# Reshaping a minibinder against a bacterial ABM domain protein

The binder covered one face of a helix on its target, a bacterial ABM domain-containing protein, together with the following loop and strand. This surface mixed exposed hydrophobic side chains with charged residues and backbone groups available for hydrogen bonding.

Target sequence: MVVKVMIKRKIKEGKAREVFALLNKFRSDAMNQRGYISGETLINHDDPMEILVVSMWQGMENWLKWKENPERLANETLLEKWLEGPTTYVSYVYSTYYAQFAKKK

Starting binder, a helical design of 86 residues: NKLFRRAVKRLFEDFLFQLEILLEIIAETKPSKKERKKYKKELIEDVKEFAKSMRKFAKRNGVDDFDVDDEEEYLIELVEEFFDNN

Co-folded model of the target and the binder:
């Protein structure tokens, strides 16, 4: 079941270069991960310091393996010093999967 | 295989967009000669790392009609031209 993961970060004033550079590395590393499909980076129209990464994975287990990858976690720790508050993660599935998703219960 | 063809194009466009943002930020900060040399080197390494990942990604997903070598060359030239002109 394909999953879209919404990853939201708020950049500290004056830290945009550092954050975007590290996001490039995250993207390149994610492309090497099993089950990675695609990704894009969006900016909040009303707050240009708020960044949304939308990543697409073949399954939740693929995303969770990458999310908890030690090398990724080390880079997230570096990134935290350039952010206002914690990174937030929300996972979604396409509505076409509703019946299949509901059967898991 | 249309899903992964679109994914390859989107990933390239997203990387190009982020590279251009980085270049704009660098220009605005008016870096020293040493900083310019460091940033140029780092950005070229980022392009090479992205191209390496894209080759593996495209091969793994059966996308063989995207010329990663041409796109890597284009991106490197973009960085080099930026630092030659700024």
């Amino acid at each position: 079941m394909v999953v879209k993961v919404m990853i939201k970060r708020k950049i500290k004033e004056g830290k945009a270069r550092e954050v975007f550079a590290l996001l490039n590395k995250f993207r390149s590393d994610a492309m090497n991960q099993r089950g990675y499909i695609s990704g894009e980076t969006l900016i909040n129209h009303d707050d240009p310091m708020e960044i949304l990464v939308v990543s697409m994975w073949q399954g939740m287990e693929n995303w969770l393996k990458w999310k908890e990858n030690p090398e990724r976690l080390a880079n997230e720790t570096l990134l935290e010093k350039w952010l206002e508050g914690p990174t937030t993660y929300v996972s979604y599935v396409y509505s076409t999967y509703y019946a299949q998703f509901a059967k898991k219960k | 295989n249309k899903l992964f063809r679109r994914a390859v194009k989107r990933l390239f466009e997203d990387f190009l967009f982020q590279l251009e943002i980085l270049l704009e930020i660098i220009a605005e900060t008016k870096p020293s000669k040493k900083e310019r040399k460091k940033y140029k080197k780092e950005l070229i390494e980022d392009v090479k790392e992205f191209a390496k990942s894209m080759r593996k990604f495209a091969k793994r997903n059966g996308v063989d009609d995207f010329d990663v070598d041409d796109e890597e060359e284009y991106l490197i030239e973009l960085v080099e031209e930026f630092f030659d002109n700024n």

All structures and binding effects described here came from computation, not from measurement. Each variant was built on the best design so far, called the baseline, and compared with it.

## Variant 1: F4M

With F4M, predicted binding suffered. In the binder's first helix, Phe4 had rested against Ile37 on the target's strand, whereas methionine only grazed it. The flexible chain probably covered this hydrophobic spot less well than the ring, and Phe4 stayed.

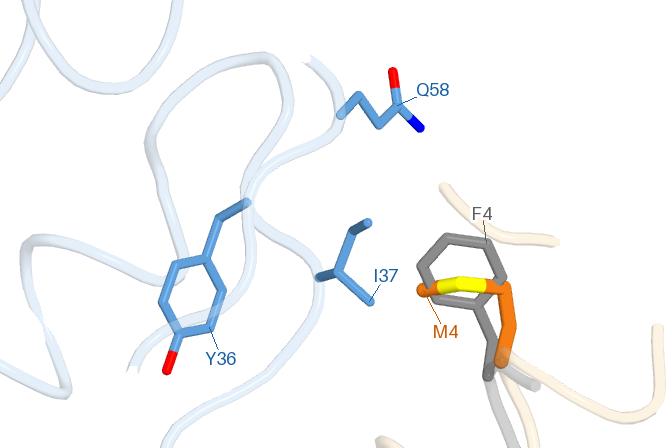
F4M beside target Tyr36, Ile37 and Gln58, with the old side chain gray, the new one orange and target residues blue. Here and below, any dashes link polar atoms that lie close in one sampled model; the text counts only contacts that most of the models share.

## Variant 2: F15L and S53D

The computed verdict on F15L with S53D was a large loss, and both were dropped. Binder Leu15 hardly reached target Asn24, where phenylalanine had packed. In the second helix, binder Ser53 had nestled against target Ser28 and Met31, hydrogen bonding to the Ser28 backbone and Asn32. Aspartate still bonded to Ser28 and Asn32 but brought a negative charge near target Asp29, a possible source of repulsion.

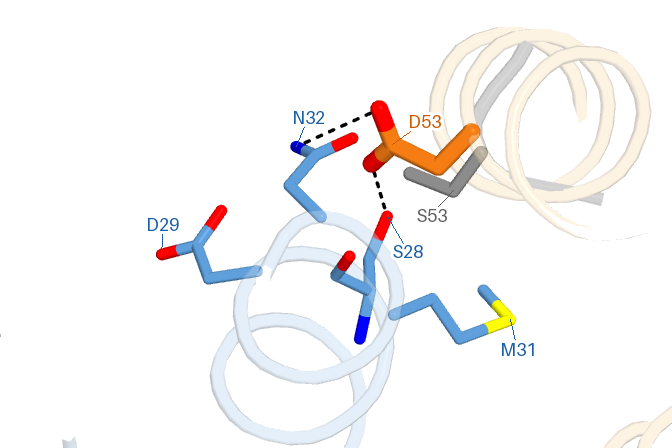
S53D with target Ser28, Asp29, Met31 and Asn32.

## Variant 3: F57H

With F57H in place, the binder was predicted to outbind the baseline. Phe57, in its second helix, had lain against target Tyr36 and Ile37. Histidine kept those contacts, reached target Met31 and hydrogen bonded to the Ile37 backbone. A ring bearing polar nitrogens apparently suited this mix of hydrophobic surface and exposed backbone. F57H was carried forward.

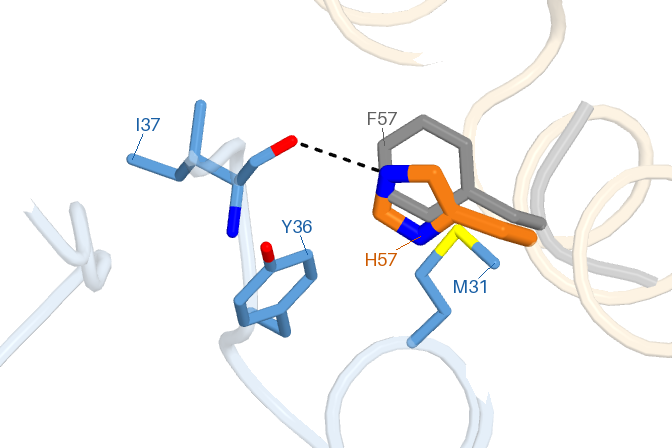
F57H with target Met31, Tyr36 and Ile37.

## Variant 4: L16G and S53N

In the modelled complex, L16G with S53N sharply reduced affinity, and neither was kept. Binder Asn53 retained hydrogen bonds to target Ser28 and Asn32, but the salt bridge from binder Glu49 to target Lys25 disappeared. Binder position 16 had no lasting target contact before or after, although glycine there may have destabilized the first helix.

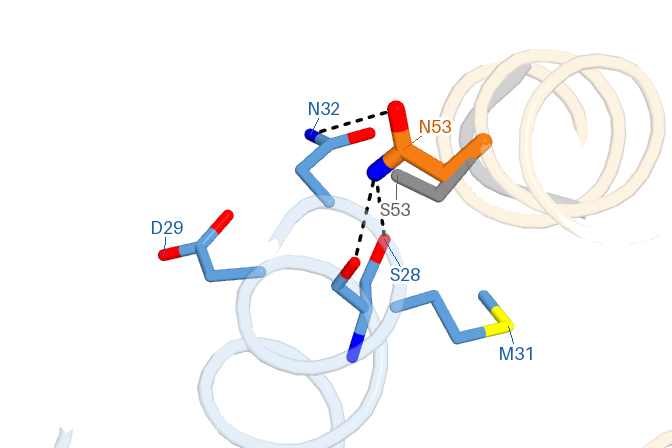
S53N with target Ser28, Met31 and Asn32.

## Variant 5: Q18N and D46S

Relative to the baseline, Q18N with D46S was predicted to favor complex formation, and both were adopted. In the binder's first helix, Gln18 had packed against target Phe20 and Thr41, which the shorter asparagine only brushed. Second-helix position 46 stayed marginal while shedding its charge. Binder Arg60 gained a hydrogen bond to the target's Gln33 backbone, but the contacts did not clearly explain the gain.

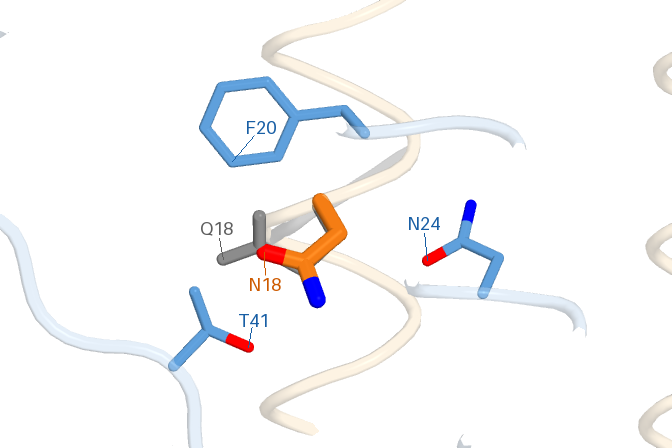
Q18N with target Phe20, Asn24 and Thr41.

## Variant 6: D14V and K56R

For D14V with K56R, computed binding weakened, so the baseline stood. Binder Asp14, in the first helix, had formed a salt bridge with target Arg27 and a hydrogen bond to the Thr41 backbone. Nonpolar valine kept only the packing against target Glu40. This seemed the likelier cause, since binder position 56 merely skimmed target Asn32 with either side chain.

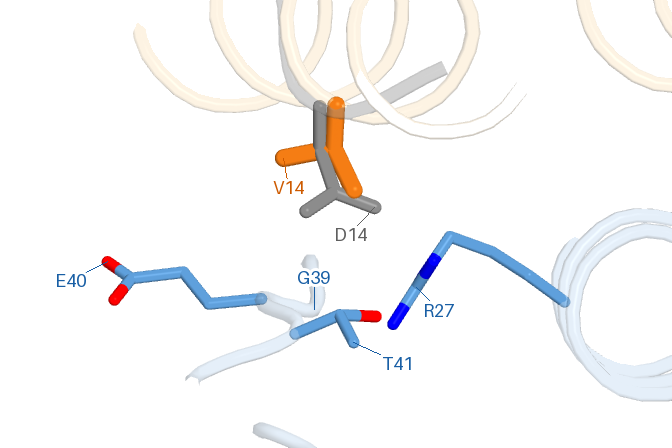
D14V with target Arg27, Glu40 and Thr41.

## Variant 7: R60T

The prediction for R60T came out neutral, and arginine stayed. Binder Arg60 had reached from the second helix to the target backbone at Met31 and Gln33, while threonine made no persistent contact. A new hydrogen bond from binder His57 to the Met31 backbone may have compensated.

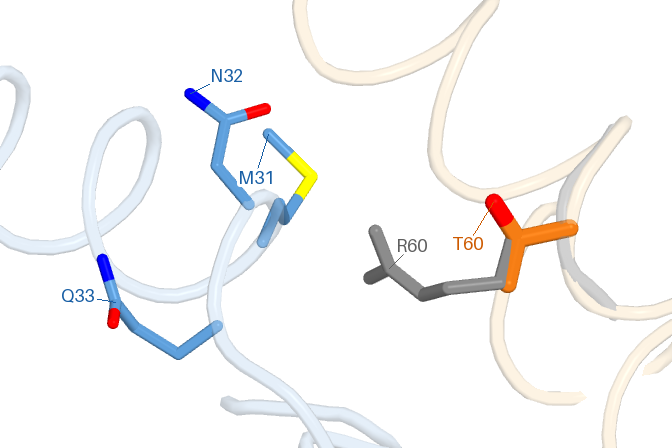
R60T with target Met31, Asn32 and Gln33.

## Variant 8: R10F and L22G

Carrying R10F and L22G, the binder fell far below the baseline in predicted binding, and the pair was discarded. Glycine erased the packing of binder Leu22 against target Arg17, Phe20 and Ala21, and may have loosened the first helix. Binder Phe10 gained contact with target Glu40, but nearby binder residues Leu11, Asp14 and Phe15 lost contacts. Either replacement could have contributed.

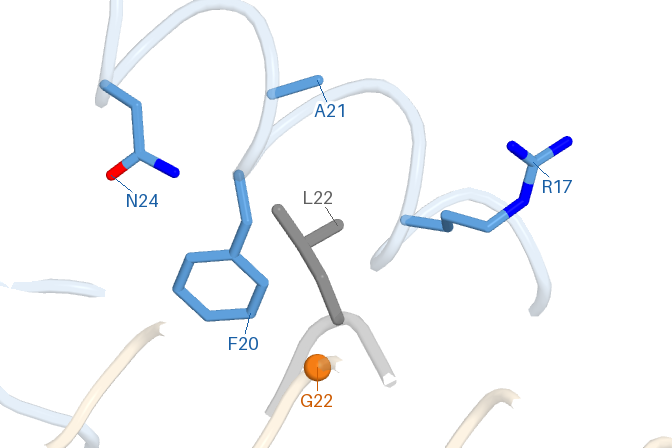
L22G with target Arg17, Phe20 and Ala21.

## Variant 9: L22R and S46R

For the modelled complex, L22R with S46R was a strongly affinity-reducing change and was not retained. Binder Arg22 still met target Phe20 and Ala21 but lost Arg17. Binder Arg46 pressed against target Asn24 and Lys25, bringing like charges together. This already basic stretch of the target plausibly disfavored more positive charge.

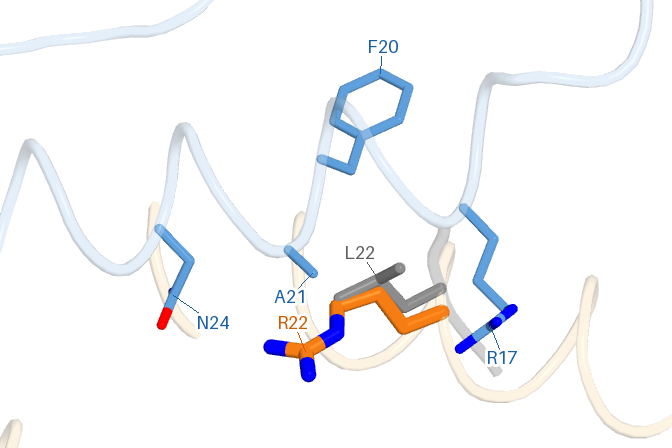
L22R with target Arg17, Phe20 and Ala21.

## Variant 10: Y39T

Compared with the baseline, Y39T was predicted to disfavor complex formation. Tyr39, in the binder's second helix, had leaned on target Arg17, and threonine offered a hydrogen bond instead. An exposed hydrogen bond competes with water and was probably worth less than the ring's broad contact. Tyrosine remained.

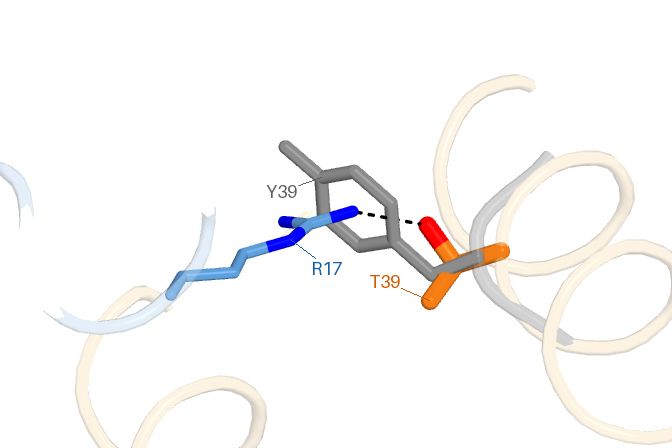
Y39T with target Arg17.

## Variant 11: E28A and S53N

With E28A and S53N, expected binding suffered badly, and both were set aside. Position 28 of the binder's first helix had no stable target contact in either form. Binder Asn53 again kept its hydrogen bonds while binder Glu49 lost its salt bridge to target Lys25. The recurrence cast suspicion on the larger side chain at 53, without isolating it.

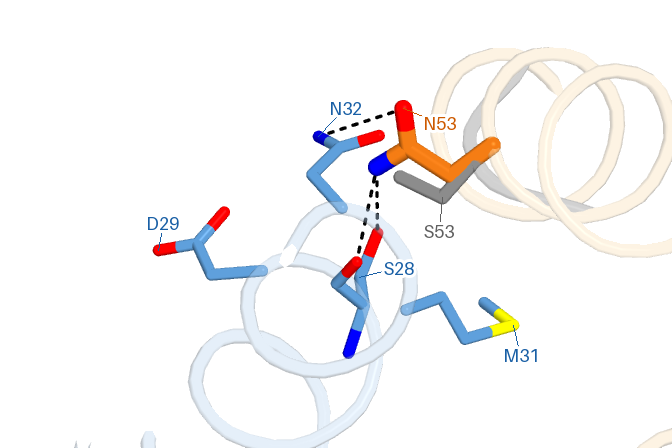
S53N beside target Ser28, Asp29, Met31 and Asn32.

## Variant 12: L11I

The computed verdict on L11I was neutral, leaving leucine in place. Leu11, in the binder's first helix, had touched target Arg27, Met31, Tyr36 and Ser38. Isoleucine kept only Met31 and Ser38, suggesting that hydrophobic cover over this part of the patch was sufficient.

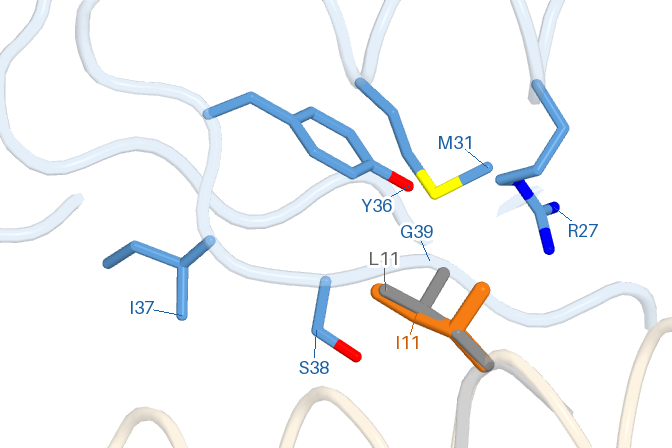
L11I with target Arg27, Met31, Tyr36 and Ser38.

## Variant 13: S53Y

With S53Y in place, the binder was predicted to bind far more weakly than the baseline, so serine stayed. Tyrosine lay against target Ser28, Met31 and Asn32 but made none of serine's hydrogen bonds. Taken with the aspartate and asparagine variants, this lone replacement suggested a close-fitting site that needed both small size and hydrogen bonding.

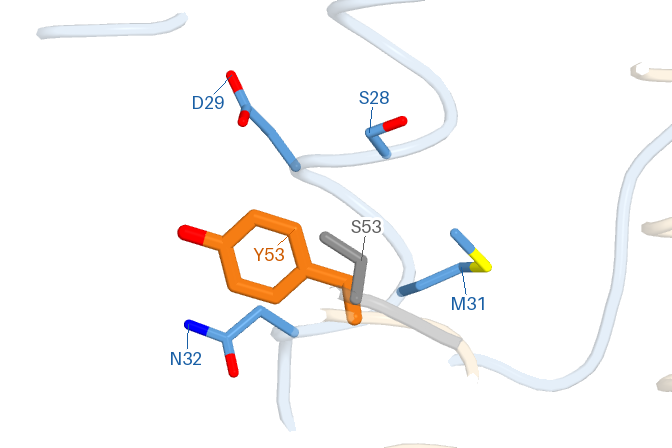
S53Y with target Ser28, Met31 and Asn32.

## Variant 14: L22Q and I25A

In the modelled complex, L22Q with I25A was affinity-neutral and was not adopted. Binder Gln22 preserved leucine's packing against target Arg17, Phe20 and Ala21. One helical turn along, binder Ala25 kept target Arg17 but lost Ala16. Meanwhile, binder Asn18 gained hydrogen bonds to target Asn24 and the Phe20 backbone, so gains and losses may have cancelled.

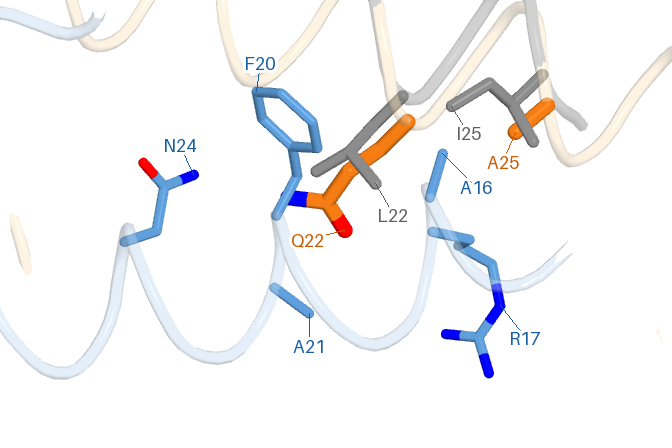
L22Q and I25A with target Ala16, Arg17, Phe20 and Ala21.

## Variant 15: L22Q and L75F

Relative to the baseline, L22Q with L75F was computed to favor complex formation, and both were carried forward. Binder Gln22 again kept leucine's contacts, now with Ile25 intact. Binder Asn18 gained packing and a hydrogen bond at target Phe20, and the binder's Ala7 backbone bonded to target Ser38. Position 75, in the binder's third helix, made no regular target contact, so any effect there was presumably indirect. Neither replacement could be credited alone.

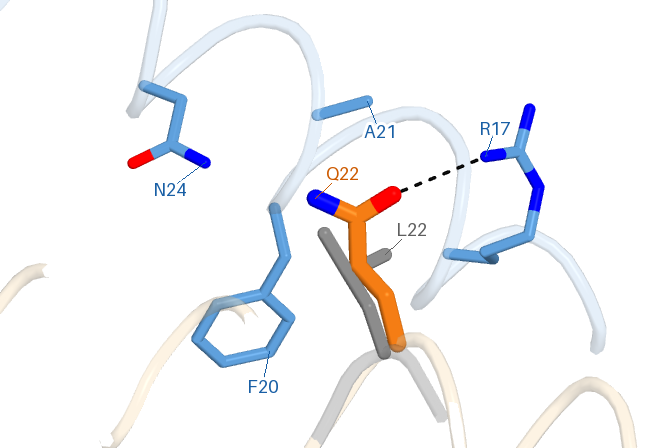
L22Q with target Arg17, Phe20, Ala21 and Asn24.

## Variant 16: A7G

As for A7G, predicted binding was essentially unaffected, and alanine was retained. Glycine removed a first-helix methyl group that had touched target Ile37, while the backbone hydrogen bond to Ser38 survived. New packing between binder Leu3 and target Met56 perhaps offset the loss.

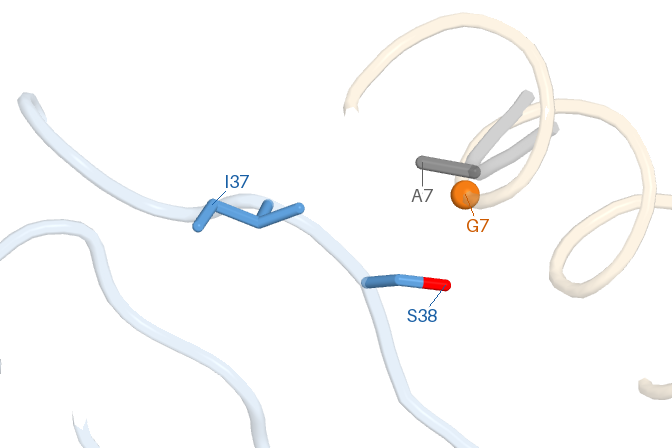
A7G with target Ile37 and Ser38.

## Variant 17: F4Y

F4Y drew a neutral prediction and was not kept. Binder Phe4 by now rested on target Ile37 and Gln58. Tyrosine held Ile37 and exchanged the Gln58 packing for a hydrogen bond. Alongside the methionine result, this suggested that the ring mattered and the hydroxyl added little.

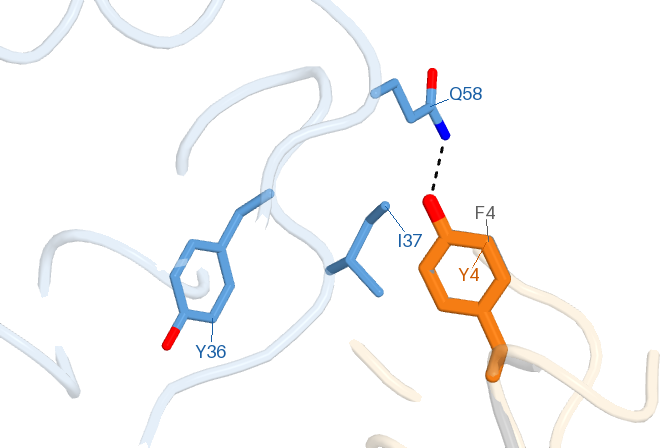
F4Y with target Tyr36, Ile37 and Gln58.

## Variant 18: M54L and N61H

With M54L and N61H in its second helix, the binder roughly matched the baseline in predicted binding, and neither was adopted. Leucine met target Met31 more fully than methionine had, while histidine, like asparagine, scarcely reached target Tyr36. The added packing brought no evident net benefit.

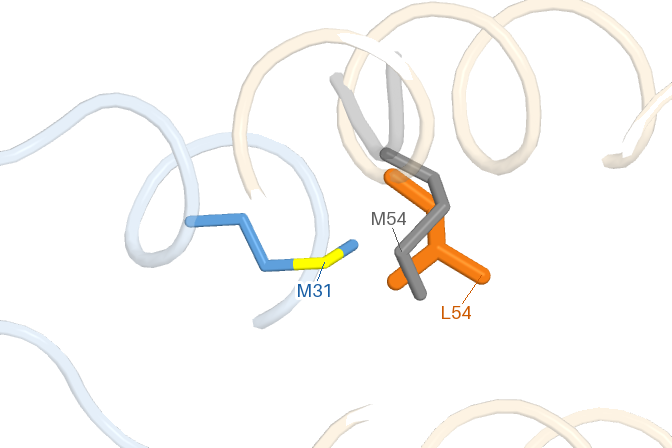
M54L with target Met31.

## The resulting design and what the target wanted

The best design combined F57H, Q18N, D46S, L22Q and L75F. Its predicted binding was far better than that of the starting design, and its interface was modelled with confidence.

Final sequence: NKLFRRAVKRLFEDFLFNLEIQLEIIAETKPSKKERKKYKKELIESVKEFAKSMRKHAKRNGVDDFDVDDEEEYFIELVEEFFDNN

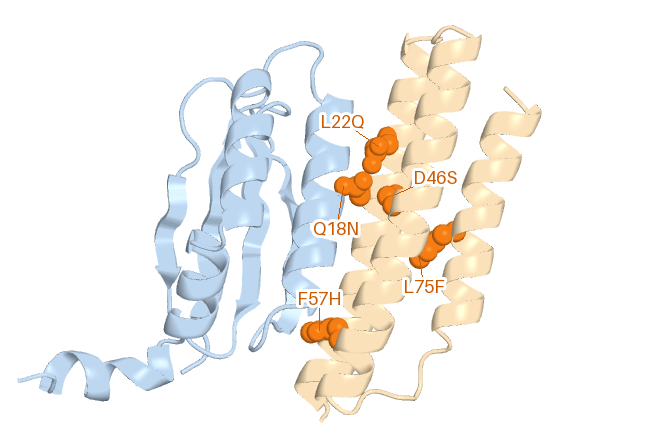
The final complex, with the target pale blue, the binder pale orange and side chains that differ from the start as orange spheres.

Around the target's loop and strand, the predictions favored an aromatic ring at binder position 4, a branched hydrophobic residue at 11 and aspartate at 14, facing target Arg27. At binder position 57 they preferred histidine, which could both pack and hydrogen bond to the target backbone.

Along the target's helix, they favored a small serine at binder position 53 and a tyrosine ring at 39. Leucine or glutamine at 22 covered target Arg17, Phe20 and Ala21, flanked in the best design by binder Asn18 and Ile25. Binder positions 7, 54, 60 and 61 tolerated the replacements tried.

The predictions argued against enlarging binder Ser53 or giving up the rings at 4 and 39. On the less certain evidence of paired replacements, they also discouraged removing the acid at 14, placing glycine at 16 or 22, and adding like charge near target Arg17, Lys25 or Asp29.